# Designing a minibinder against a Mycoplasmatota tRNA-specific adenosine deaminase

Target sequence: MSQDLDITMKSQENQKKYKFMKAALKEAQKAADKEEVPVGAVVVYQDKIIARAHNMRENKQIFHGHAEFLAMMKAQKKMKSWRLEDCEIYVTMEPCPMCAGAMIQSRIKKVYYGVADKKSGVATSICHLFDLPFNHKVETEGLIMHKESEKILKSFFQKLRER

Starting binder: QTAIEIAIKIVEIMLEYEDLNDFEKPIAEKFLKILKKAKDFSLEELKEVKKEFEKFFNSIDKDEKDSSYYMAFFFYLLIFELLEIEKKQ

Folding the sequences together gives this model.
Amino acid sequence: MSQDLDITMKSQENQKKYKFMKAALKEAQKAADKEEVPVGAVVVYQDKIIARAHNMRENKQIFHGHAEFLAMMKAQKKMKSWRLEDCEIYVTMEPCPMCAGAMIQSRIKKVYYGVADKKSGVATSICHLFDLPFNHKVETEGLIMHKESEKILKSFFQKLRER
Amino acid sequence: QTAIEIAIKIVEIMLEYEDLNDFEKPIAEKFLKILKKAKDFSLEELKEVKKEFEKFFNSIDKDEKDSSYYMAFFFYLLIFELLEIEKKQ
């Protein structure tokens, strides 16, 4: 009886992960449609998406509004707090150093990410930044729907080269 | 790997692969120089260098600072905190 309940709750938790990562993938596609690097992110509080963002082309010099950073800023405004302690973030690509730092500083509970970023990802690829003894521990789980993220990225960069 | 070595690696990656603008890049370069000397700092020297870094940041025109710039600055302060913890041991 308690084992059956435990299995049911894990299945519902997995369904939520895929639901939220699908929402982040929708944001990534919006970035691709605008000729931006296709990264998307959502911030979740109490099983509800409270913020969404995708990579945004800024005017020339600053070019890369990071999806996860933009989503966290929107979430902080909505929560009226710099602290996102009970929030989770779903991002389609492994966080870069500055975005990982922002997650730690904003007290994000957990980051779910899609495709690894072998060049600058700091969850597992370049280093394990989230495992260092900072004042706050951000839990990490990677490779959530990573083949979908990889497909969007591959298609985007292939089109970029053909131009 | 020590915290200093990881921090150096991260800042080198930022300089190589991130599109740092004309205001962010000199700060990253200055921070990297600090990190490369940090093994030799006492705790007191580290705190003094942190204050000088903050002063340098505050000397930059406020109109030239954006949200990604502040995110980078607060990341560097987070690394200073980690280094201070390591030095206390």

All structures and binding outcomes here are computational predictions, and none comes from an experiment.

## Y17I/A72N

Predicted affinity rises with Y17I/A72N, and this design becomes the baseline. On binder helix 1, Y17 lies against target K119, whereas the smaller isoleucine only grazes K119 and S120. On helix 4, N72 brushes target F63 as well as the M98 that alanine reached.

Elsewhere, binder I10 gains target V122 and binder S67 forms a hydrogen bond to target H64, while a few other contacts fade. The benefit may come from this resettling, but neither change can be credited alone.

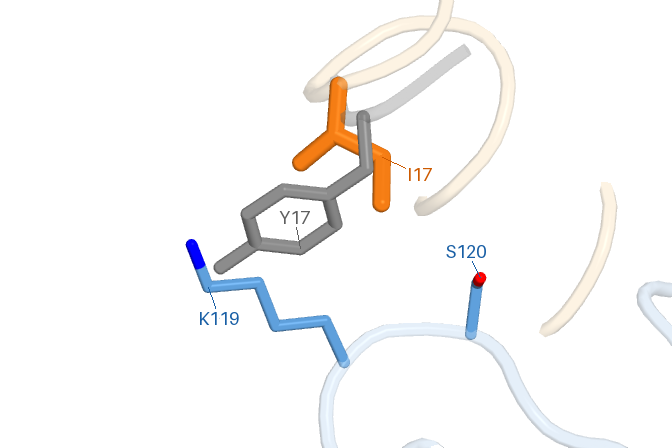
Y17I beside target K119 and S120, with the old side chain in gray, the new one in orange and target residues in blue. Each close-up shows one of several predicted models, with close polar atoms joined by dashes; the text follows the consensus of the predictions, so the two can differ.

## K9E/M71A

K9E/M71A ranks far lower, so the baseline stays. Binder K9 rests on target I126 and hydrogen-bonds to its backbone. Glutamate cannot donate a side-chain hydrogen bond, and it hardly reaches I126. On helix 4, M71 spans target H64, F69 and M98, but alanine keeps only F69, probably leaving a hollow. Either loss could account for the drop.

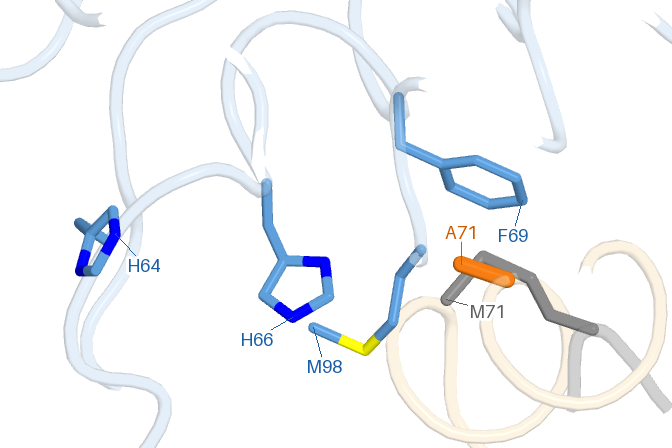
M71A with target H64, H66, F69 and M98.

## I6V/S67M/L78T

The predicted effect of I6V/S67M/L78T is positive, and all three changes enter the baseline. Binder V6 keeps the contacts that isoleucine made with target C127 and L132. M67 trades serine's hydrogen bond to target H64 for nonpolar contact with F69 and L70.

Binder T78 still sits against target G101, I104 and F134, as leucine did, but adds hydrogen bonds to the G101 backbone and to Q105. Threonine seems suited to this partly polar spot because it offers both a methyl and a hydroxyl. The binder also shifts, bringing its F74 onto target W82, so the gain may have several sources.

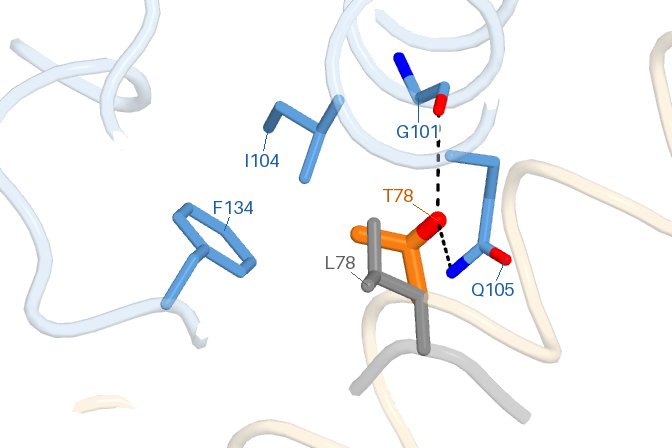
L78T with target G101, I104, Q105 and F134.

## D66Y/L82Y

D66Y/L82Y is predicted to be deleterious and is dropped. Binder loop position 66 makes no lasting target contact with either residue. Binder L82 nestles against the target loop at L132, P133 and F134, while tyrosine loses L132. Binder T78 also loses its packing against target G101, which suggests that the larger ring pushes this part of helix 4 out of place.

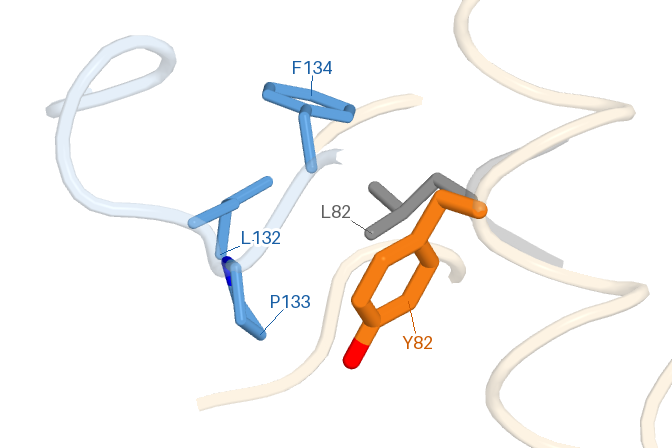
L82Y against target L132, P133 and F134.

## E24D/M67R/I85L

Predicted affinity falls with E24D/M67R/I85L, and none of these changes is kept. The clearest loss is at binder position 67, where methionine covers target F69 and L70 but arginine only skims M73. A charged group is plausibly a poor match for that greasy surface. Binder D24 also gives up glutamate's faint contact with target F63, and L85 lies against target N135 instead of F134.

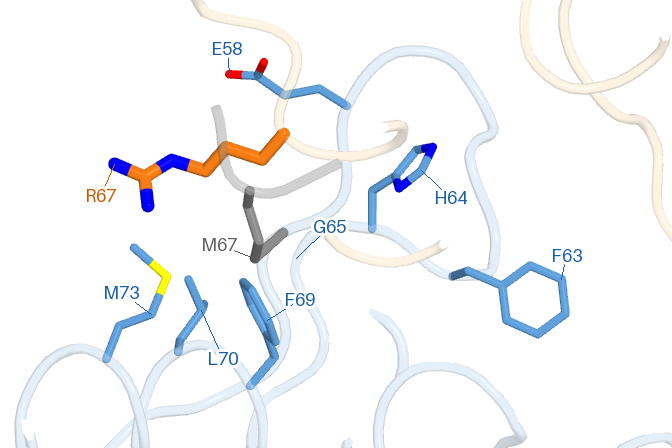
M67R near target F69, L70 and M73.

## I13M/N21D

I13M/N21D ranks higher and takes over as the baseline. On binder helix 1, I13 contacts target I126, while the longer, more flexible methionine also reaches P97 and S120. Neighboring binder M14 moves from target P97 to M98. In the binder loop, N21 rests on target F63, whereas aspartate lies loosely by target K60, whose charge it complements. Better filling by M13 is a reasonable explanation, though D21 may contribute.

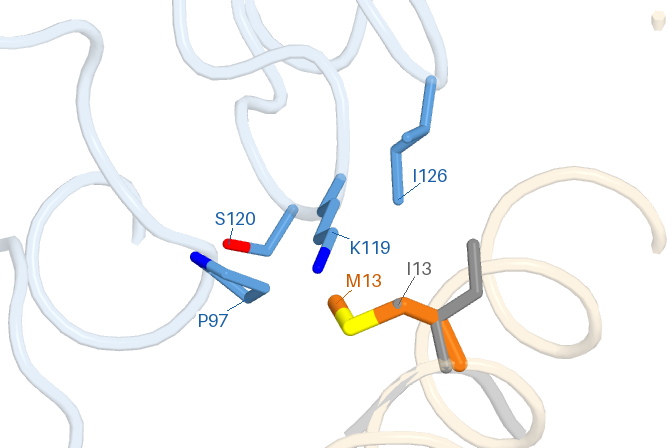
I13M with target P97, K119, S120 and I126.

## I17F/I79K

Predicted affinity decreases sharply with I17F/I79K, so the baseline holds. Binder I17 only grazes target K119, and I79 only grazes target L129. The altered binder cannot be placed reliably on the target, so there are no new contacts to interpret. Lysine may be unwelcome beside a leucine, or the ring may crowd the interface edge, but both are guesses.

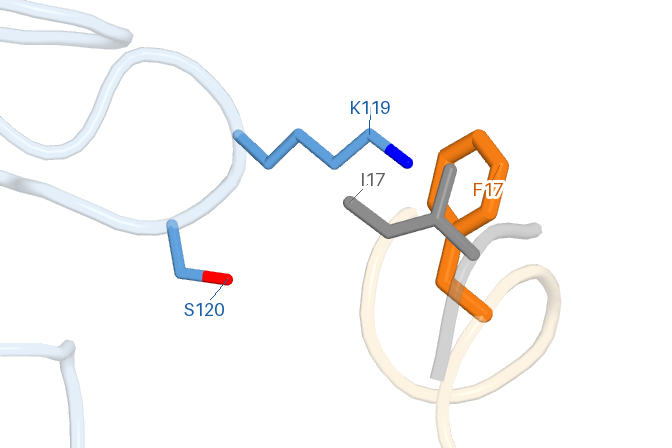
I17F with target K119 and S120.

## I10L/S68A

The predicted effect of I10L/S68A is strongly negative, and the design is set aside. Binder I10 fits among target P97, V122, C127 and L129. Leucine keeps P97 and picks up I126 but loses the rest. Binder position 68 has no steady contact before or after, so suspicion falls on I10L. Leucine is the same size as isoleucine but branches farther from the backbone, which may not suit this pocket.

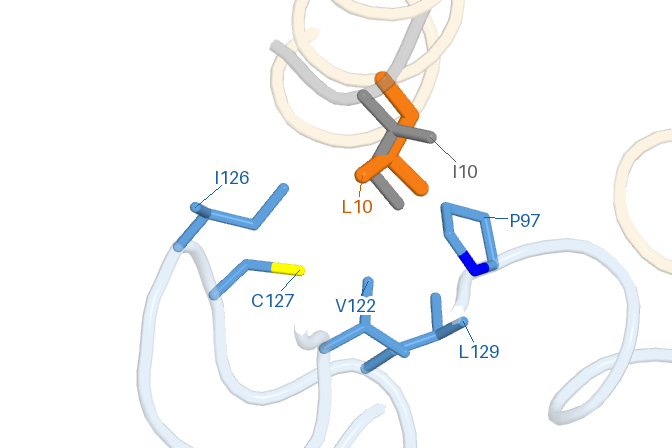
I10L among target P97, V122, I126, C127 and L129.

## I10L/M71A

I10L/M71A ranks much lower than the baseline and is not kept. This time binder L10 retains only target L129, and binder A71 keeps target F69 but loses M98. Nonpolar contact thins on both binding helices, and a new contact between binder M67 and target M73 apparently cannot compensate.

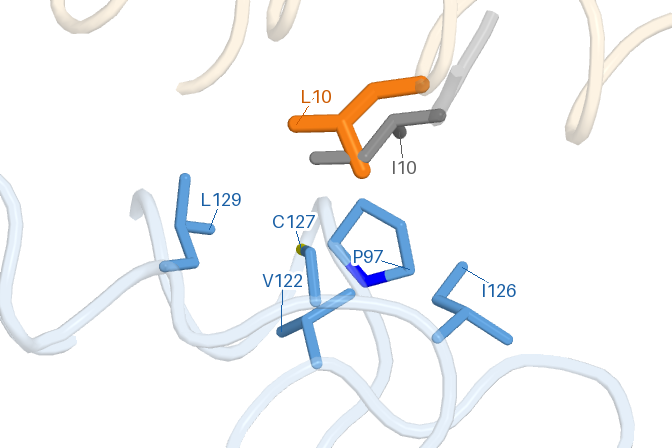
I10L with target P97, V122, I126, C127 and L129.

## V6F/I79L/I85A

V6F/I79L/I85A is predicted to be highly deleterious, leaving the baseline in place. Binder V6 contacts target C127 and L132, but phenylalanine keeps only L132. Binder I10 loses target V122 and L129 too, as though the ring props helix 1 away from the surface.

On helix 4, L79 loses isoleucine's light contact with target L129. A85 is too short to cover target F134 and N135 and merely brushes P133. The damage may be shared among the changes.

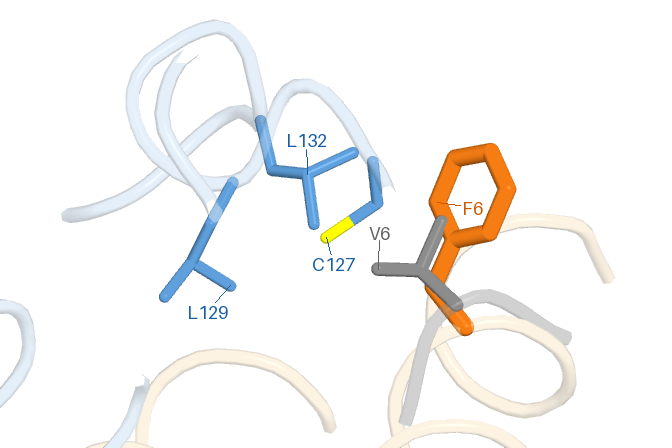
V6F near target C127, L129 and L132.

## E18V/N72H/E81D

Predicted affinity decreases with E18V/N72H/E81D, and the design is discarded. Binder loop residue E18 lightly touches target S120, while valine settles against I62 and F63. Binder H72 contacts target M98 as asparagine does, and D81 preserves glutamate's hydrogen bond to target Q105. The contacts do not explain the decline.

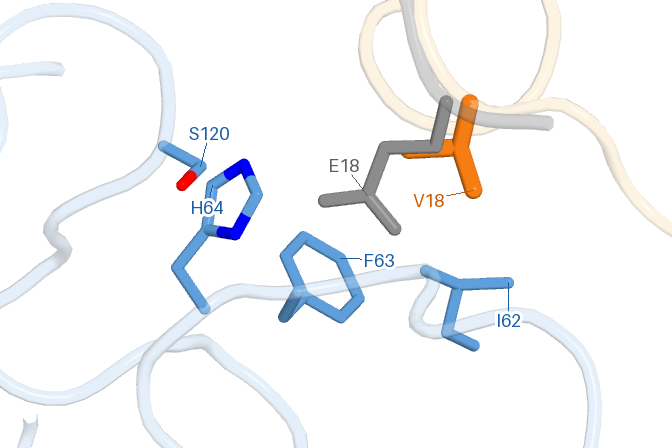
E18V with target I62, F63, H64 and S120.

## M14V/E81D

M14V/E81D ranks lower, so neither change carries forward. Binder M14 reaches target M98, whereas the shorter valine contacts F63 instead, and binder N72 loses M98 as well. Uncovering M98 may be the cost. D81 again keeps the hydrogen bond to target Q105, but it appears in both this design and the previous one, so it cannot be assumed harmless.

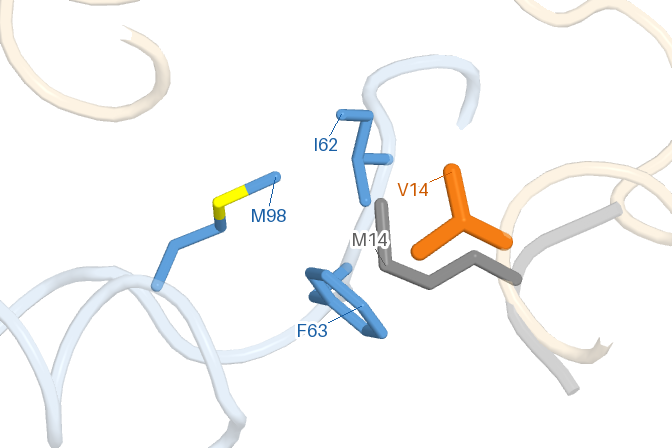
M14V near target I62, F63 and M98.

## K9I/N72F

The predicted effect of K9I/N72F is negative, and the baseline is unchanged. Binder I9 stays loosely beside target I126 but cannot make lysine's hydrogen bond to the backbone. Binder F72 keeps target M98 and adds I62. Either that extra contact fails to repay the lost bond, or the ring carries a cost of its own.

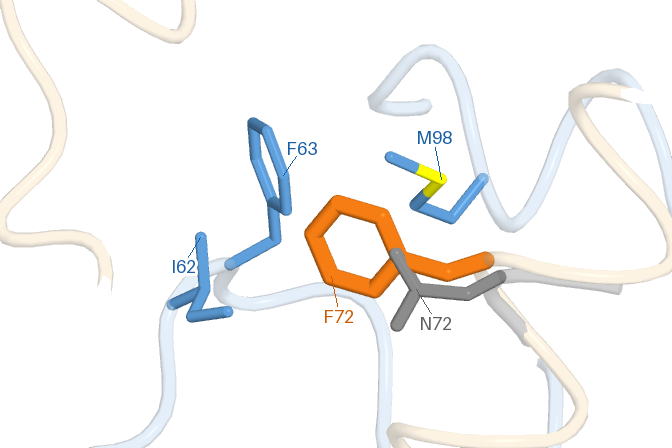
N72F with target I62, F63 and M98.

## I10L/M67E/K88R

Predicted affinity falls steeply with I10L/M67E/K88R, and the changes are dropped. Binder L10 keeps target P97 and L129 but again misses V122 and C127. Binder E67 loses target H66 and places a charge by nonpolar F69 and L70. Position 88 stays off the target. I10L is never tested alone, but it accompanies a large drop with each set of partners, which points to a shape-sensitive pocket.

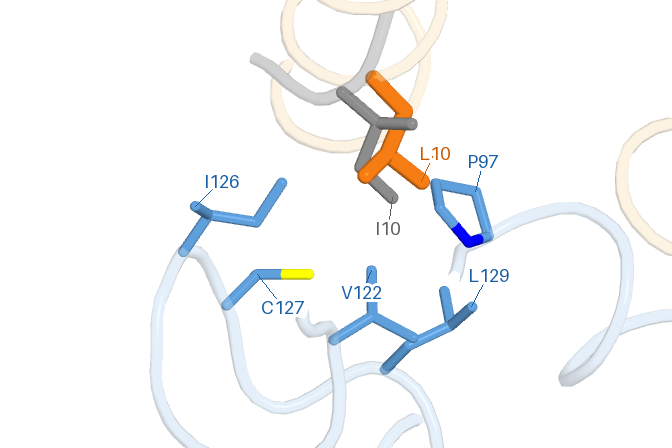
I10L beside target P97, V122, I126, C127 and L129.

## E24Q/M71Q

E24Q/M71Q ranks far lower and is not adopted. Binder position 24, on helix 2, makes no stable target contact with either residue. Binder Q71 reaches target F69 and M98 just as methionine does, so the likely problem is chemistry: burying an amide against nonpolar side chains costs it its hydrogen bonds to water. Together with the M71A designs, this suggests that the position needs both reach and nonpolar character.

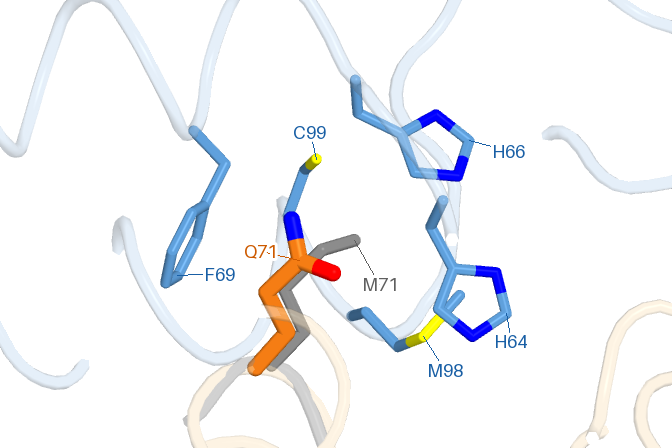
M71Q with target H64, H66, F69, M98 and C99.

## M14L/D19W/L82M

M14L/D19W/L82M is predicted to be deleterious, and the baseline stands. Binder L14 only skims target P97 and M98, and binder N72 loses M98, echoing the M14V design. In the binder loop, W19 gains a contact with target Q61 that aspartate lacked. Binder M82 keeps leucine's contacts with target L132, P133 and F134, although binder L77 loses target Q105. Looser coverage of M98 is one plausible cause.

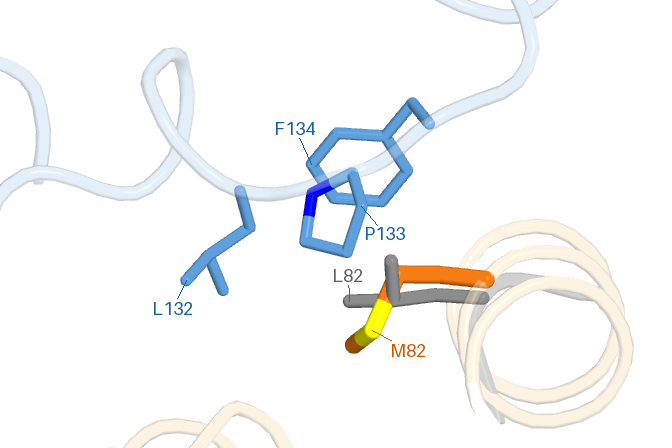
L82M against target L132, P133 and F134.

## The best design

The best design carries I6V/I13M/Y17I/N21D/S67M/A72N/L78T. It ranks far higher than the starting binder, and its interface is predicted with confidence.

Final sequence: QTAIEVAIKIVEMMLEIEDLDDFEKPIAEKFLKILKKAKDFSLEELKEVKKEFEKFFNSIDKDEKDMSYYMNFFFYLTIFELLEIEKKQ

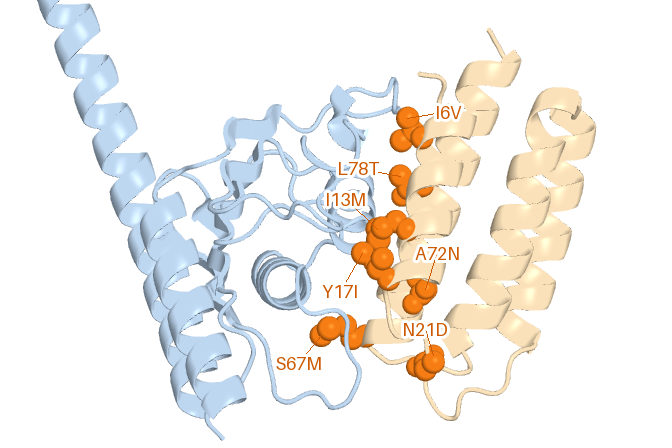
The final complex, with the target in pale blue, the binder in pale orange and side chains that differ from the start as orange spheres.

## What this target wants from a binder

The predictions favor a closely fitted, mostly nonpolar face on binder helices 1 and 4. Since the changes come in groups, the preferences at individual positions are inferences.

On helix 1, they favor a compact residue such as valine at 6, by target C127 and L132, and isoleucine at 10, in the pocket of target P97, V122, C127 and L129. Lysine at 9 supplies a hydrogen bond to the target I126 backbone. Methionines at 13 and 14 provide the reach to cover target P97 and M98.

On helix 4, they favor methionines at 67 and 71, over target F69, L70 and M98, and leucine at 82 and isoleucine at 85, around target F134. Binder F74 and F75, never varied, cover target W82 and P97 among others. Polar groups fit where they have partners, as binder T78 and E81 do at target Q105.

The predictions disfavor leucine at binder position 10, aromatic rings at 6 or 82, charge at 67, a small or polar residue at 71, branched replacements for M14, and the I17F/I79K pair. Designs that add contacts near target Q61, I62 and F63 through positions 18, 19 or 72 also rank lower, so extra contact at that edge does not by itself raise predicted affinity.